Student: The target is a DUF2241 domain-containing protein, possibly just one domain of it. Its sequence is: MKGEKDLHTLLRTMKPKHNIGDYVFCVIHDFTGINMDDIVLFFKEQEGTTIIIKKELADHLKLDYSFVSGWITLTVHSSLEAIGLTAAFSAALSEAGISCNVVAAFYHDHIFVPKEDTPKAIEVLNRFSA

The site spans the target's strands around Phe42 and Val102, a helix bearing Thr86, and loops bearing Phe31 and Phe106. The starting minibinder, our first reference, has 87 residues: GEPVHVESAGDYDYYLAPREVLDARGLRPVYAVAAQRRGSDREPWVFLFPAEGRDFDATLRRVREQVRLGESVMELFAALARIFAAQ

The two are predicted to dock like this:
């Protein structure tokens, strides 16, 4: 399936998927003891490499984190040329009082919201295709 | 844009694509290195790093050089973290 470039079509056809589990953002400085199958993504920053993993795993590895997130994947393929998609989602969630982190990854956009806001975030995102 | 195939090594095909992230600091351009296992329907492993100040073709060549060292996906991502650590 090739990437969809028209913002209006993307908004009308996207379907949010709630991924089961609680997820956290942790900073690591080396990759020792990390199993690739457990990691949602890696993001290199000045402070180190941020990984997103399940809360239970972070607790087991004794990694620090400051908040617990729900993970929502948008099932419509996106591309950089569909500028405004991230801004539209962010604005809608913000108007509902929900902070978010958005990653436009290889095939899909991924949205991380506070754990307690996940059901409401799904409702907000579903309104785009209603 | 569309991902560009960088190189193949072992069971994996590697891609580079311009992407973006949004957090409290706003919308920021990034590059994504994706490692896709051939014949698998698992989503690829993705390593993100800031794109600002980095030419796409030069970045592609740097990533290709690292893939050709024949290291595992995890060792590749660790090497990329060191290469793109500064700035």
């Amino acid at each position: 399936m090739k990437g969809e470039k028209d913002l209006h079509t993307l908004l009308r056809t996207m379907k949010p998927k709630h991924n089961i589990g609680d997820y956290v953002f942790c900073v690591i400085h080396d990759f020792t003891g990390i199993n690739m199958d457990d990691i949602v993504l890696f993001f290199k920053e000045q402070e180190g490499t941020t990984i997103i993993i399940k809360k239970e795993l972070a607790d087991h590895l004794k990694l620090d984190y400051s908040f617990v997130s729900g993970w929502i994947t948008l099932t419509v393929h996106s591309s950089l040329e569909a500028i405004g998609l991230t801004a539209a989602f962010s604005a809608a969630l913000s108007e509902a009082g929900i902070s978010c982190n958005v990653v436009a990854a290889f095939y899909h956009d991924h949205i991380f919201v506070p754990k307690e806001d996940t059901p409401k975030a799904i409702e907000v995102l579903n309104r785009f295709s209603a | 844009g569309e991902p560009v195939h960088v190189e193949s090594a072992g069971d994996y095909d590697y891609y580079l694509a311009p992407r973006e992230v949004l957090d409290a600091r706003g919308l920021r351009p990034v590059y994504a290195v994706a490692a896709q296992r051939r014949g698998s329907d698992r989503e690829p492993w993705v390593f993100l790093f800031p794109a600002e100040g980095r030419d796409f073709d030069a970045t592609l060549r740097r990533v290709r050089e690292q893939v050709r060292l024949g290291e595992s996906v995890m060792e590749l991502f660790a090497a990329l973290a060191r290469i793109f650590a500064a700035q």

Tutor: Every structure and binding outcome here is predicted, not measured. Each variant mutates the binder and is compared with the reference, the leading design at that point.

Student: Binder Leu22 lies against target Thr86 and Val102, pairing backbones with the latter. I'm curious whether leucine 22 to arginine leaves the target bound more firmly.

Tutor: No, far less firmly, by prediction. The variant cannot be placed reliably, probably because a charged group suits this largely nonpolar patch poorly.

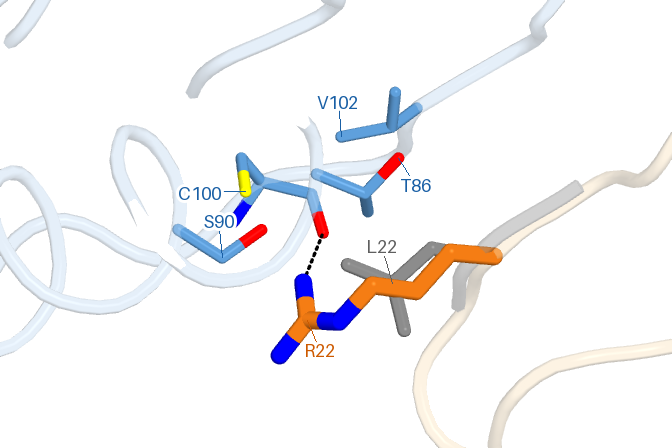
Leucine 22 to arginine, with the old side chain gray, the new one orange, and target Thr86, Ser90, Cys100 and Val102 blue. Each close-up shows one of several predicted models, with close polar atoms joined by dashes; the text counts only contacts that most of the models share.

Student: Binder Gln87, at the chain's end, has no lasting target contact. Does glutamine 87 to alanine improve recognition?

Tutor: No, predicted recognition is about the same. Alanine makes no steady contact either, and the reference stays.

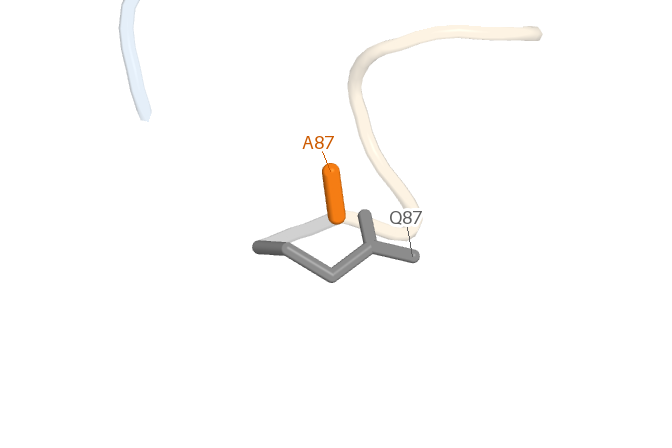
Glutamine 87 to alanine, with no target residue near enough to draw.

Student: Binder Leu48, in strand 4, rests on target Phe43 and makes backbone hydrogen bonds with Phe42 and Lys44. Does leucine 48 to valine undermine the reference?

Tutor: Yes, severely: no dependable complex is predicted. Valine suits strands, but may be too short to fill the space beside target Phe43.

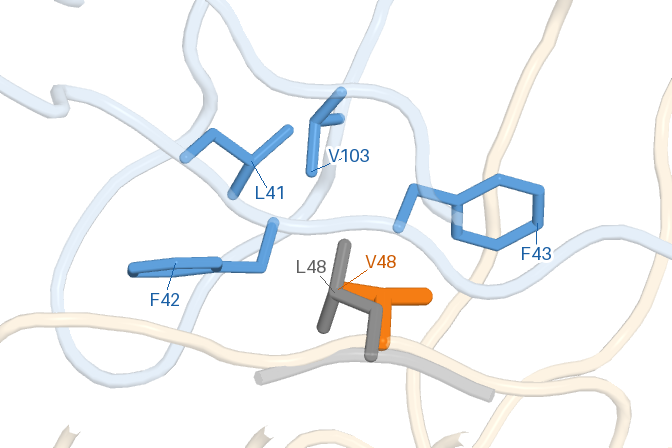
Leucine 48 to valine, near target Leu41, Phe42, Phe43 and Val103.

Student: Binder Ala85, in helix 2, just grazes target Lys44. Is binding worse or better with alanine 85 to serine?

Tutor: Better, as predicted, so this becomes the reference. Serine also only grazes the lysine. A hydroxyl may suit that charged neighbour, but the contacts don't explain the gain.

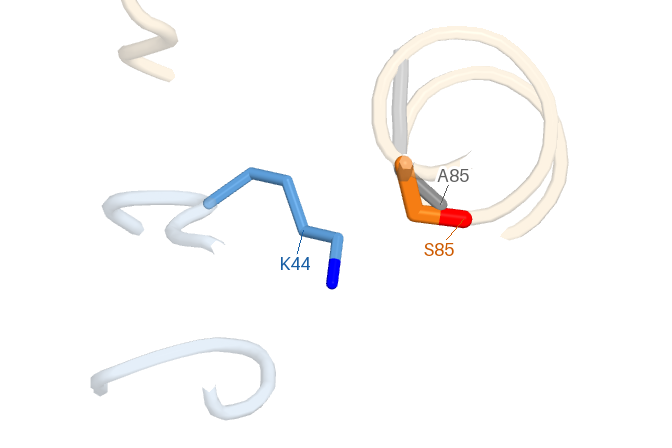
Alanine 85 to serine, beside target Lys44.

Student: Binder Arg28, in strand 3, meets target Phe43 and forms a salt bridge with Glu45; binder loop residue Arg42 brushes target Met36, Asp37 and Ile39. Would arginine 28 to histidine with arginine 42 to glutamine hold the target more firmly?

Tutor: No, far less firmly in the prediction, with no trustworthy placement. Both remove positive charge near acidic target residues, which may matter, but their effects can't be separated.

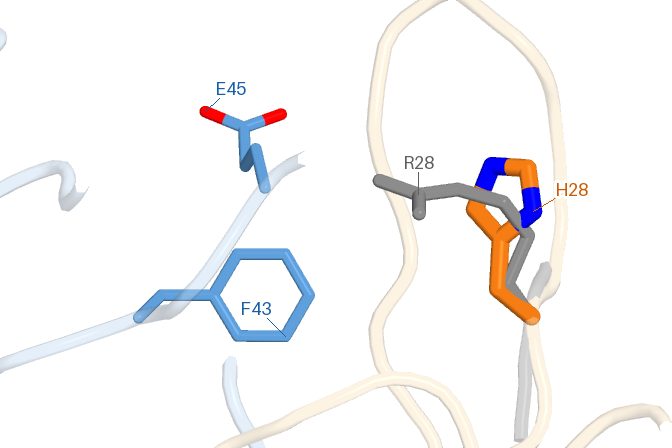
Arginine 28 to histidine, near target Phe43 and Glu45.

Student: In a binder loop, Asp23 sits near the like-charged target Glu45, and Arg25 forms a salt bridge with it. Binder Met74, in helix 2, nestles among target Phe31, Ile34, Met36 and Phe42. Does recognition improve with aspartate 23 to arginine, arginine 25 to alanine and methionine 74 to phenylalanine?

Tutor: No, predicted recognition worsens greatly, and the binding position is uncertain. The relocated arginine may not replace the salt bridge, or the rigid ring may crowd the pocket.

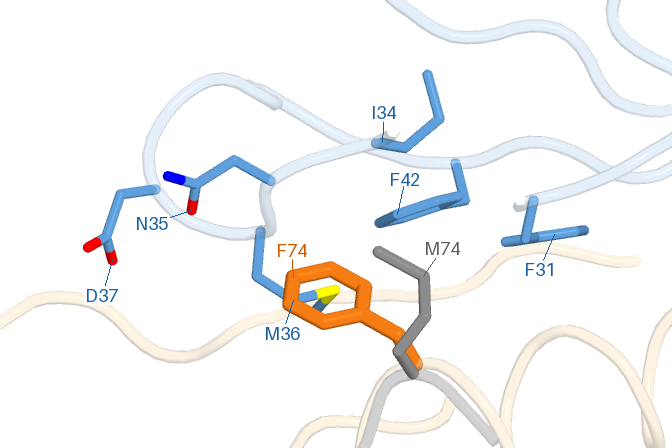
Methionine 74 to phenylalanine, overlaid on the earlier pose, near target Phe31, Ile34, Met36 and Phe42.

Student: Binder Glu20, in strand 2, hydrogen-bonds to target Thr86 and pairs backbones with Ala104. Binder Phe84, in helix 2, has no regular contact. Do glutamate 20 to phenylalanine and phenylalanine 84 to leucine undermine the reference?

Tutor: No, they are predicted to build on it, and both carry forward. Binder Phe20 keeps the backbone bond and covers target Ala82, Ile83, Thr86 and Ala104. Binder Leu84 reaches target Lys44, to which binder Ser85 now hydrogen-bonds. Burying that mostly nonpolar patch plausibly helps, though either mutation could be responsible.

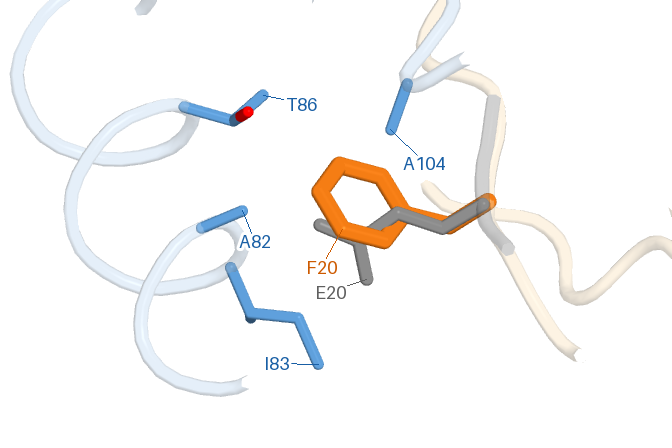
Glutamate 20 to phenylalanine, near target Ala82, Ile83, Thr86 and Ala104.

Student: Binder Phe49, in strand 4, lightly touches target Phe43 and Lys44. Is binding worse or better with phenylalanine 49 to aspartate?

Tutor: Much worse, the prediction says. Aspartate gains a salt bridge to target Lys44, but binder Ala81 and Leu84 leave that lysine, and binder Arg28 loses target Glu45. The ring may have supported the binder's own packing, which a new charge pair cannot replace.

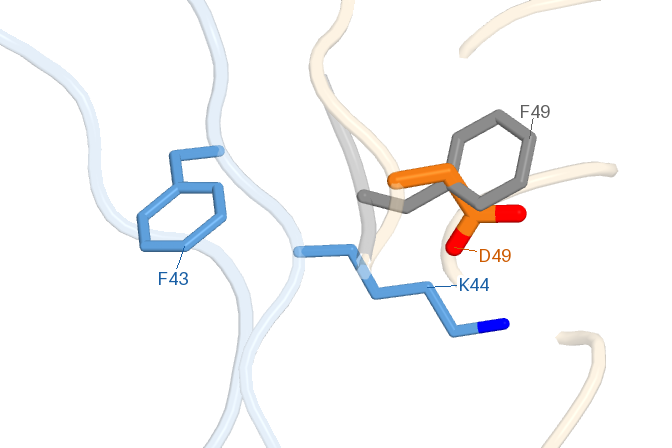
Phenylalanine 49 to aspartate, near target Phe43 and Lys44.

Student: Binder Ala78, in helix 2, faces target Phe31. I wonder whether alanine 78 to tyrosine gives a firmer hold.

Tutor: No, a far weaker one is expected, and no convincing complex forms. There is probably too little room for a ring where the helix meets target Phe31.

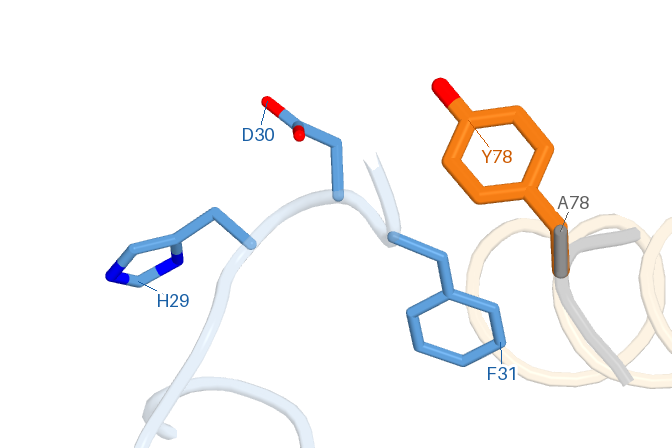
Alanine 78 to tyrosine, near target His29, Asp30 and Phe31.

Student: Binder Val30, in strand 3, contacts target Phe43, and binder loop residue Pro44 contacts target Phe106 and Tyr107. Do valine 30 to isoleucine and proline 44 to valine improve recognition?

Tutor: No, computed recognition falls sharply. Isoleucine keeps target Phe43, but valine retains only Tyr107. Binder Arg28 loses target Phe43 and Glu45, and binder Arg42 loses a salt bridge to target Asp37. Extra bulk or a looser loop could each shift the fit.

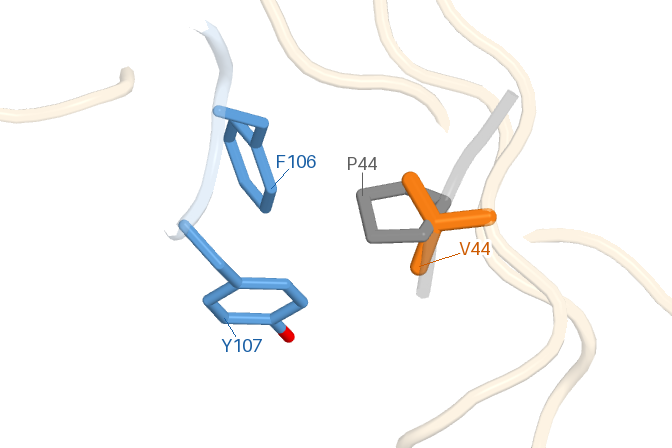
Proline 44 to valine, near target Phe106 and Tyr107.

Student: Binder Arg19, in strand 2, lies along target Ala104 and Ala105 and hydrogen-bonds to the backbone of Ala105 and Phe106. Binder Ala24 skims target Asn101, and binder Leu84 meets target Lys44. Do arginine 19 to glutamine, alanine 24 to serine and leucine 84 to phenylalanine undermine the reference?

Tutor: Yes, by a large predicted margin. Glutamine keeps the bond to target Ala105 but loses Phe106, while serine still skims Asn101. Binder Phe84 hardly reaches target Lys44, and binder Ser85 loses its bond there. Either weakened region could account for it.

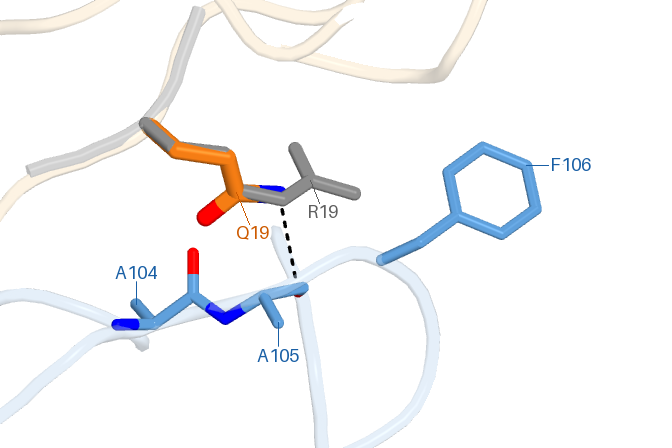
Arginine 19 to glutamine, near target Ala104, Ala105 and Phe106.

Student: Take binder Arg19, on that same target loop, and Leu22, against target Thr86 and Val102. Is binding worse or better with arginine 19 to aspartate and leucine 22 to isoleucine?

Tutor: Far worse, as modelled. Isoleucine keeps leucine's contacts and adds target Ser90, but aspartate touches only target Ala104. I suspect position 19, since aspartate cannot donate arginine's side-chain hydrogen bonds, though it isn't tested alone.

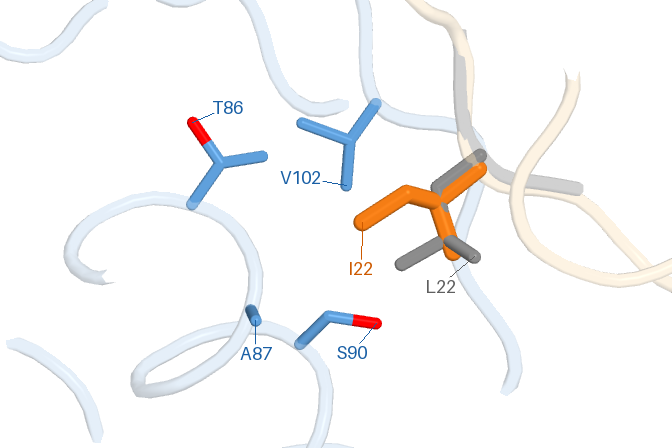
Leucine 22 to isoleucine, near target Thr86, Ala87, Ser90 and Val102.

Student: Binder Val21 touches target Phe43 and Val103, next to binder Leu22 on target Thr86 and Val102. Would valine 21 to alanine with leucine 22 to phenylalanine bind more firmly?

Tutor: No, less firmly, though the predicted drop is moderate. Alanine loses target Val103. Phenylalanine keeps the backbone pairing but trades target Thr86 for Ser90 and Cys100. A small cavity or a poorly fitting ring could be the cost.

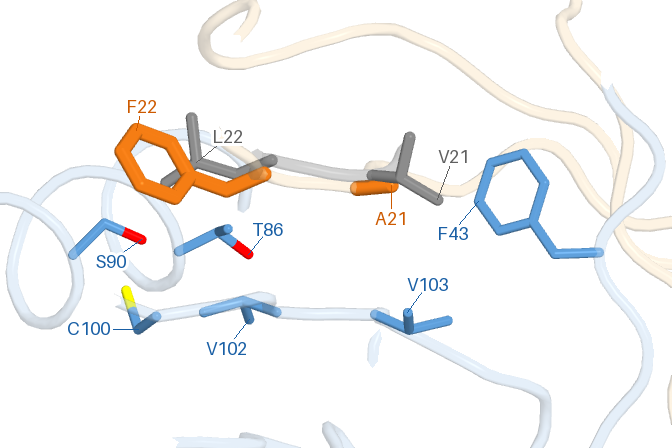
Valine 21 to alanine and leucine 22 to phenylalanine, near target Phe43, Thr86, Ser90, Cys100, Val102 and Val103.

Student: Binder Val30 meets target Phe43; binder Trp45, in strand 4, covers target Met36 and Asp37; and binder Met74 occupies the pocket by target Phe31. Does recognition improve with valine 30 to phenylalanine, tryptophan 45 to leucine and methionine 74 to leucine?

Tutor: No, it is predicted to worsen greatly. Binder Phe30 loses target Phe43, binder Leu45 swaps target Asp37 for Ile39 and Phe42, and binder Leu74 loses target Phe31. All remain hydrophobic, so shape seems to matter, but no single mutation can be blamed.

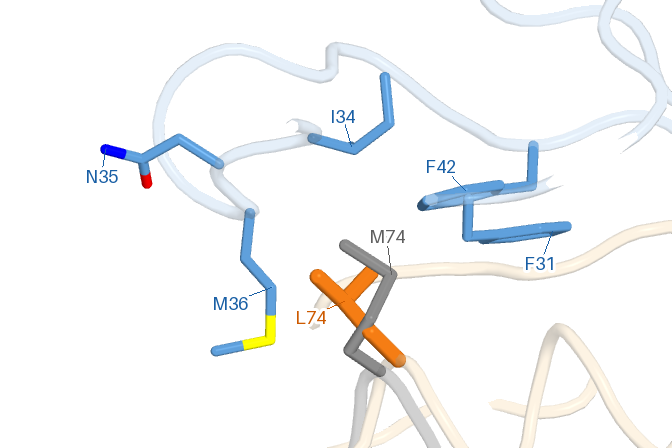
Methionine 74 to leucine, near target Phe31, Ile34, Met36 and Phe42.

Student: Binder Leu27, in strand 3, brushes target Ile83, and binder Phe77, in helix 2, presses against target Met36 and Phe42. Do leucine 27 to arginine and phenylalanine 77 to leucine undermine the reference?

Tutor: Yes, heavily, and the predicted complex is unreliable. Charge beside a nonpolar residue could hurt, as could shrinking the ring that covers the target's hydrophobic cluster.

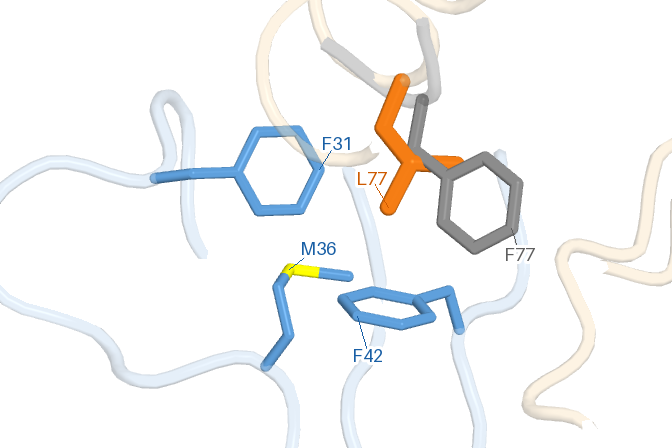
Phenylalanine 77 to leucine, near target Phe31, Met36 and Phe42.

Student: Binder Met74 sits in that cluster, and Ala81, further along the helix, touches target Phe31 and Lys44. Is binding worse or better with methionine 74 to tryptophan and alanine 81 to tryptophan?

Tutor: Far worse by prediction, with no settled binding position. Two bulky rings on this face probably hold the helix off the target, though one might suffice.

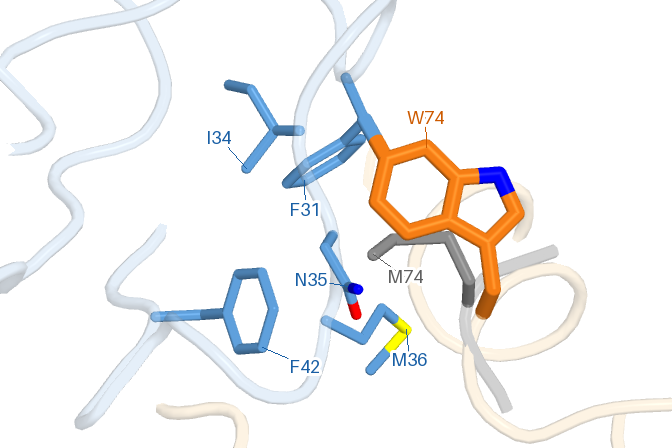
Methionine 74 to tryptophan, near target Phe31, Ile34, Met36 and Phe42.

Student: Binder Arg25 pairs with target Glu45, and binder Met74 touches target Phe31, Ile34, Met36 and Phe42. I'm curious whether arginine 25 to aspartate with methionine 74 to glutamate tightens the hold.

Tutor: No, the predicted hold is far looser. Aspartate makes no steady contact, and binder Arg28 also loses target Glu45. The new glutamate keeps only target Phe31 and Met36. Negative charge may be unwelcome at either spot.

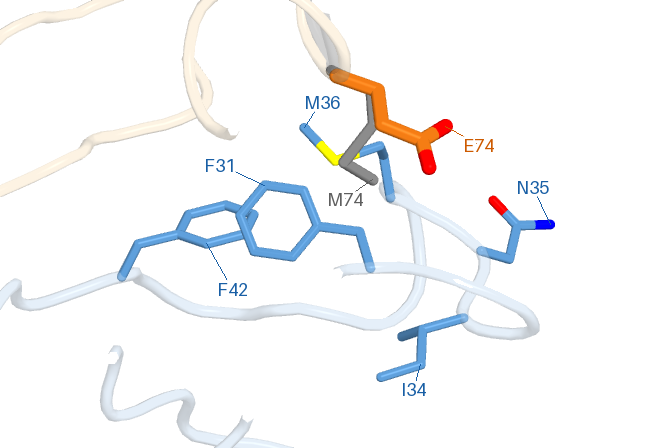
Methionine 74 to glutamate, near target Phe31, Ile34, Met36 and Phe42.

Student: Binder Gly70, in a loop, and Arg82, in helix 2, have no lasting target contacts, while Met74 fills its pocket as before. Do glycine 70 to alanine, methionine 74 to lysine and arginine 82 to glutamate improve recognition?

Tutor: Yes, predicted recognition improves, and this becomes the reference. Binder Lys74 lies against target Phe31, Ile34 and Met36 and hydrogen-bonds to the backbone of Phe31 and Ile34. Binder Phe77 gains target Phe31, although binder Arg28 loses its salt bridge. Lysine probably suits the pocket by combining a slender, methionine-like chain with a tip that donates to carbonyls. The other mutations still make no steady contact, but could help indirectly.

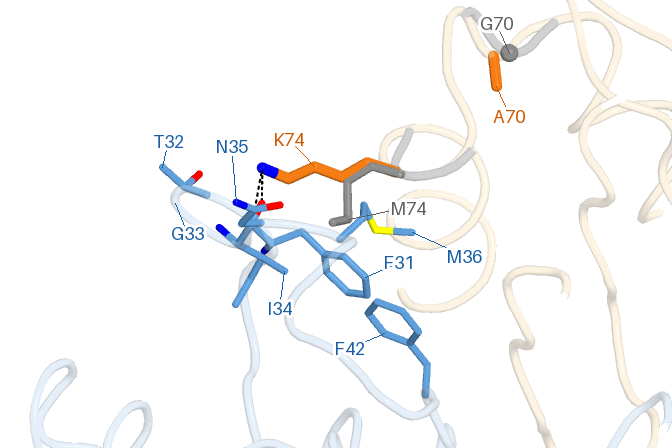
Methionine 74 to lysine and glycine 70 to alanine, with target Phe31, Ile34, Met36 and Phe42 among the residues drawn.

Student: Binder Arg19 now touches target Ser78 and Ala104 through Phe106, keeping its hydrogen bonds. Binder Leu22 pairs with target Val102, and binder Ala78 faces target Phe31. Do arginine 19 to leucine, leucine 22 to proline and alanine 78 to serine undermine the reference?

Tutor: Yes, greatly: the prediction finds no credible placement. Proline lacks the backbone NH for strand pairing, leucine's side chain cannot hydrogen-bond, and serine puts a hydroxyl against a ring. Any could contribute.

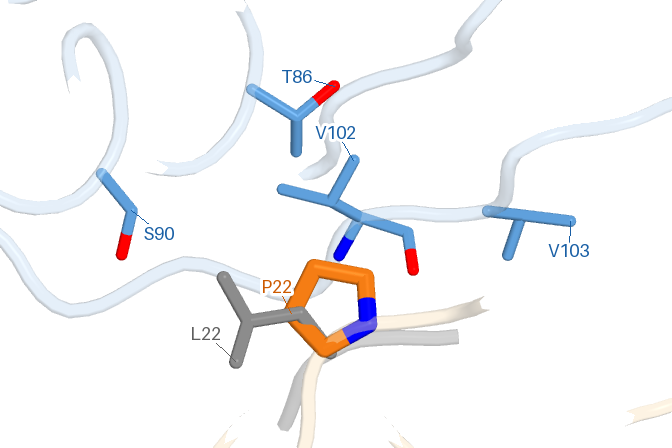
Leucine 22 to proline, overlaid on the earlier pose, near target Thr86, Ser90, Val102 and Val103.

Student: Which design comes out best overall?

Tutor: The one carrying Phe20, Ala70, Lys74, Glu82, Leu84 and Ser85. It is predicted to bind far better than the start, with a confidently modelled interface: GEPVHVESAGDYDYYLAPRFVLDARGLRPVYAVAAQRRGSDREPWVFLFPAEGRDFDATLRRVREQVRLAESVKELFAALAEILSAQ

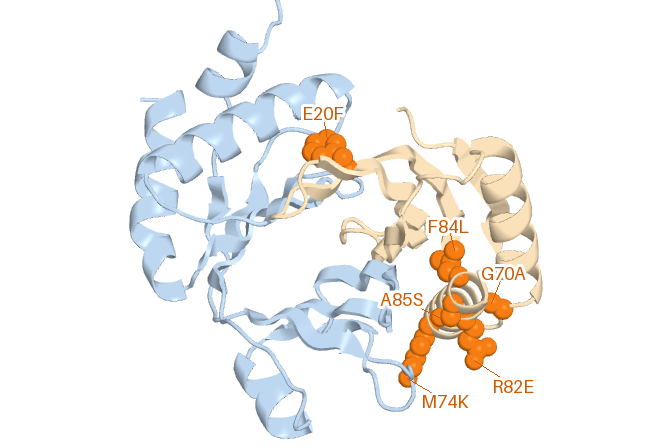
The final complex, with the target pale blue, the binder pale orange and side chains that differ from the start as orange spheres.

Student: So what does this target want from a binder?

Tutor: The predictions favor pairing with two target strands: binder positions 20 and 22 with target Ala104 and Val102, and binder 46 and 48 with target Phe42 and Lys44. Leucine suits binder 22 and 48, and valines at 21 and 30 fit against target Phe43.

Judging partly from combined mutations, they also favor an aromatic at binder 20 over the target's helix, Arg19 and Pro44 at the target's Phe106 loop, and Arg25 opposite target Glu45. Around target Phe31 and Met36, they favor binder Trp45 and Phe77, a slender hydrogen-bond donor at 74, and alanines at 78 and 81. Binder Leu84 and Ser85 attend to target Lys44.

They argue against charge or proline at binder 22, shortening Leu48, large rings at 74, 78 or 81, and giving up Phe49 for a salt bridge.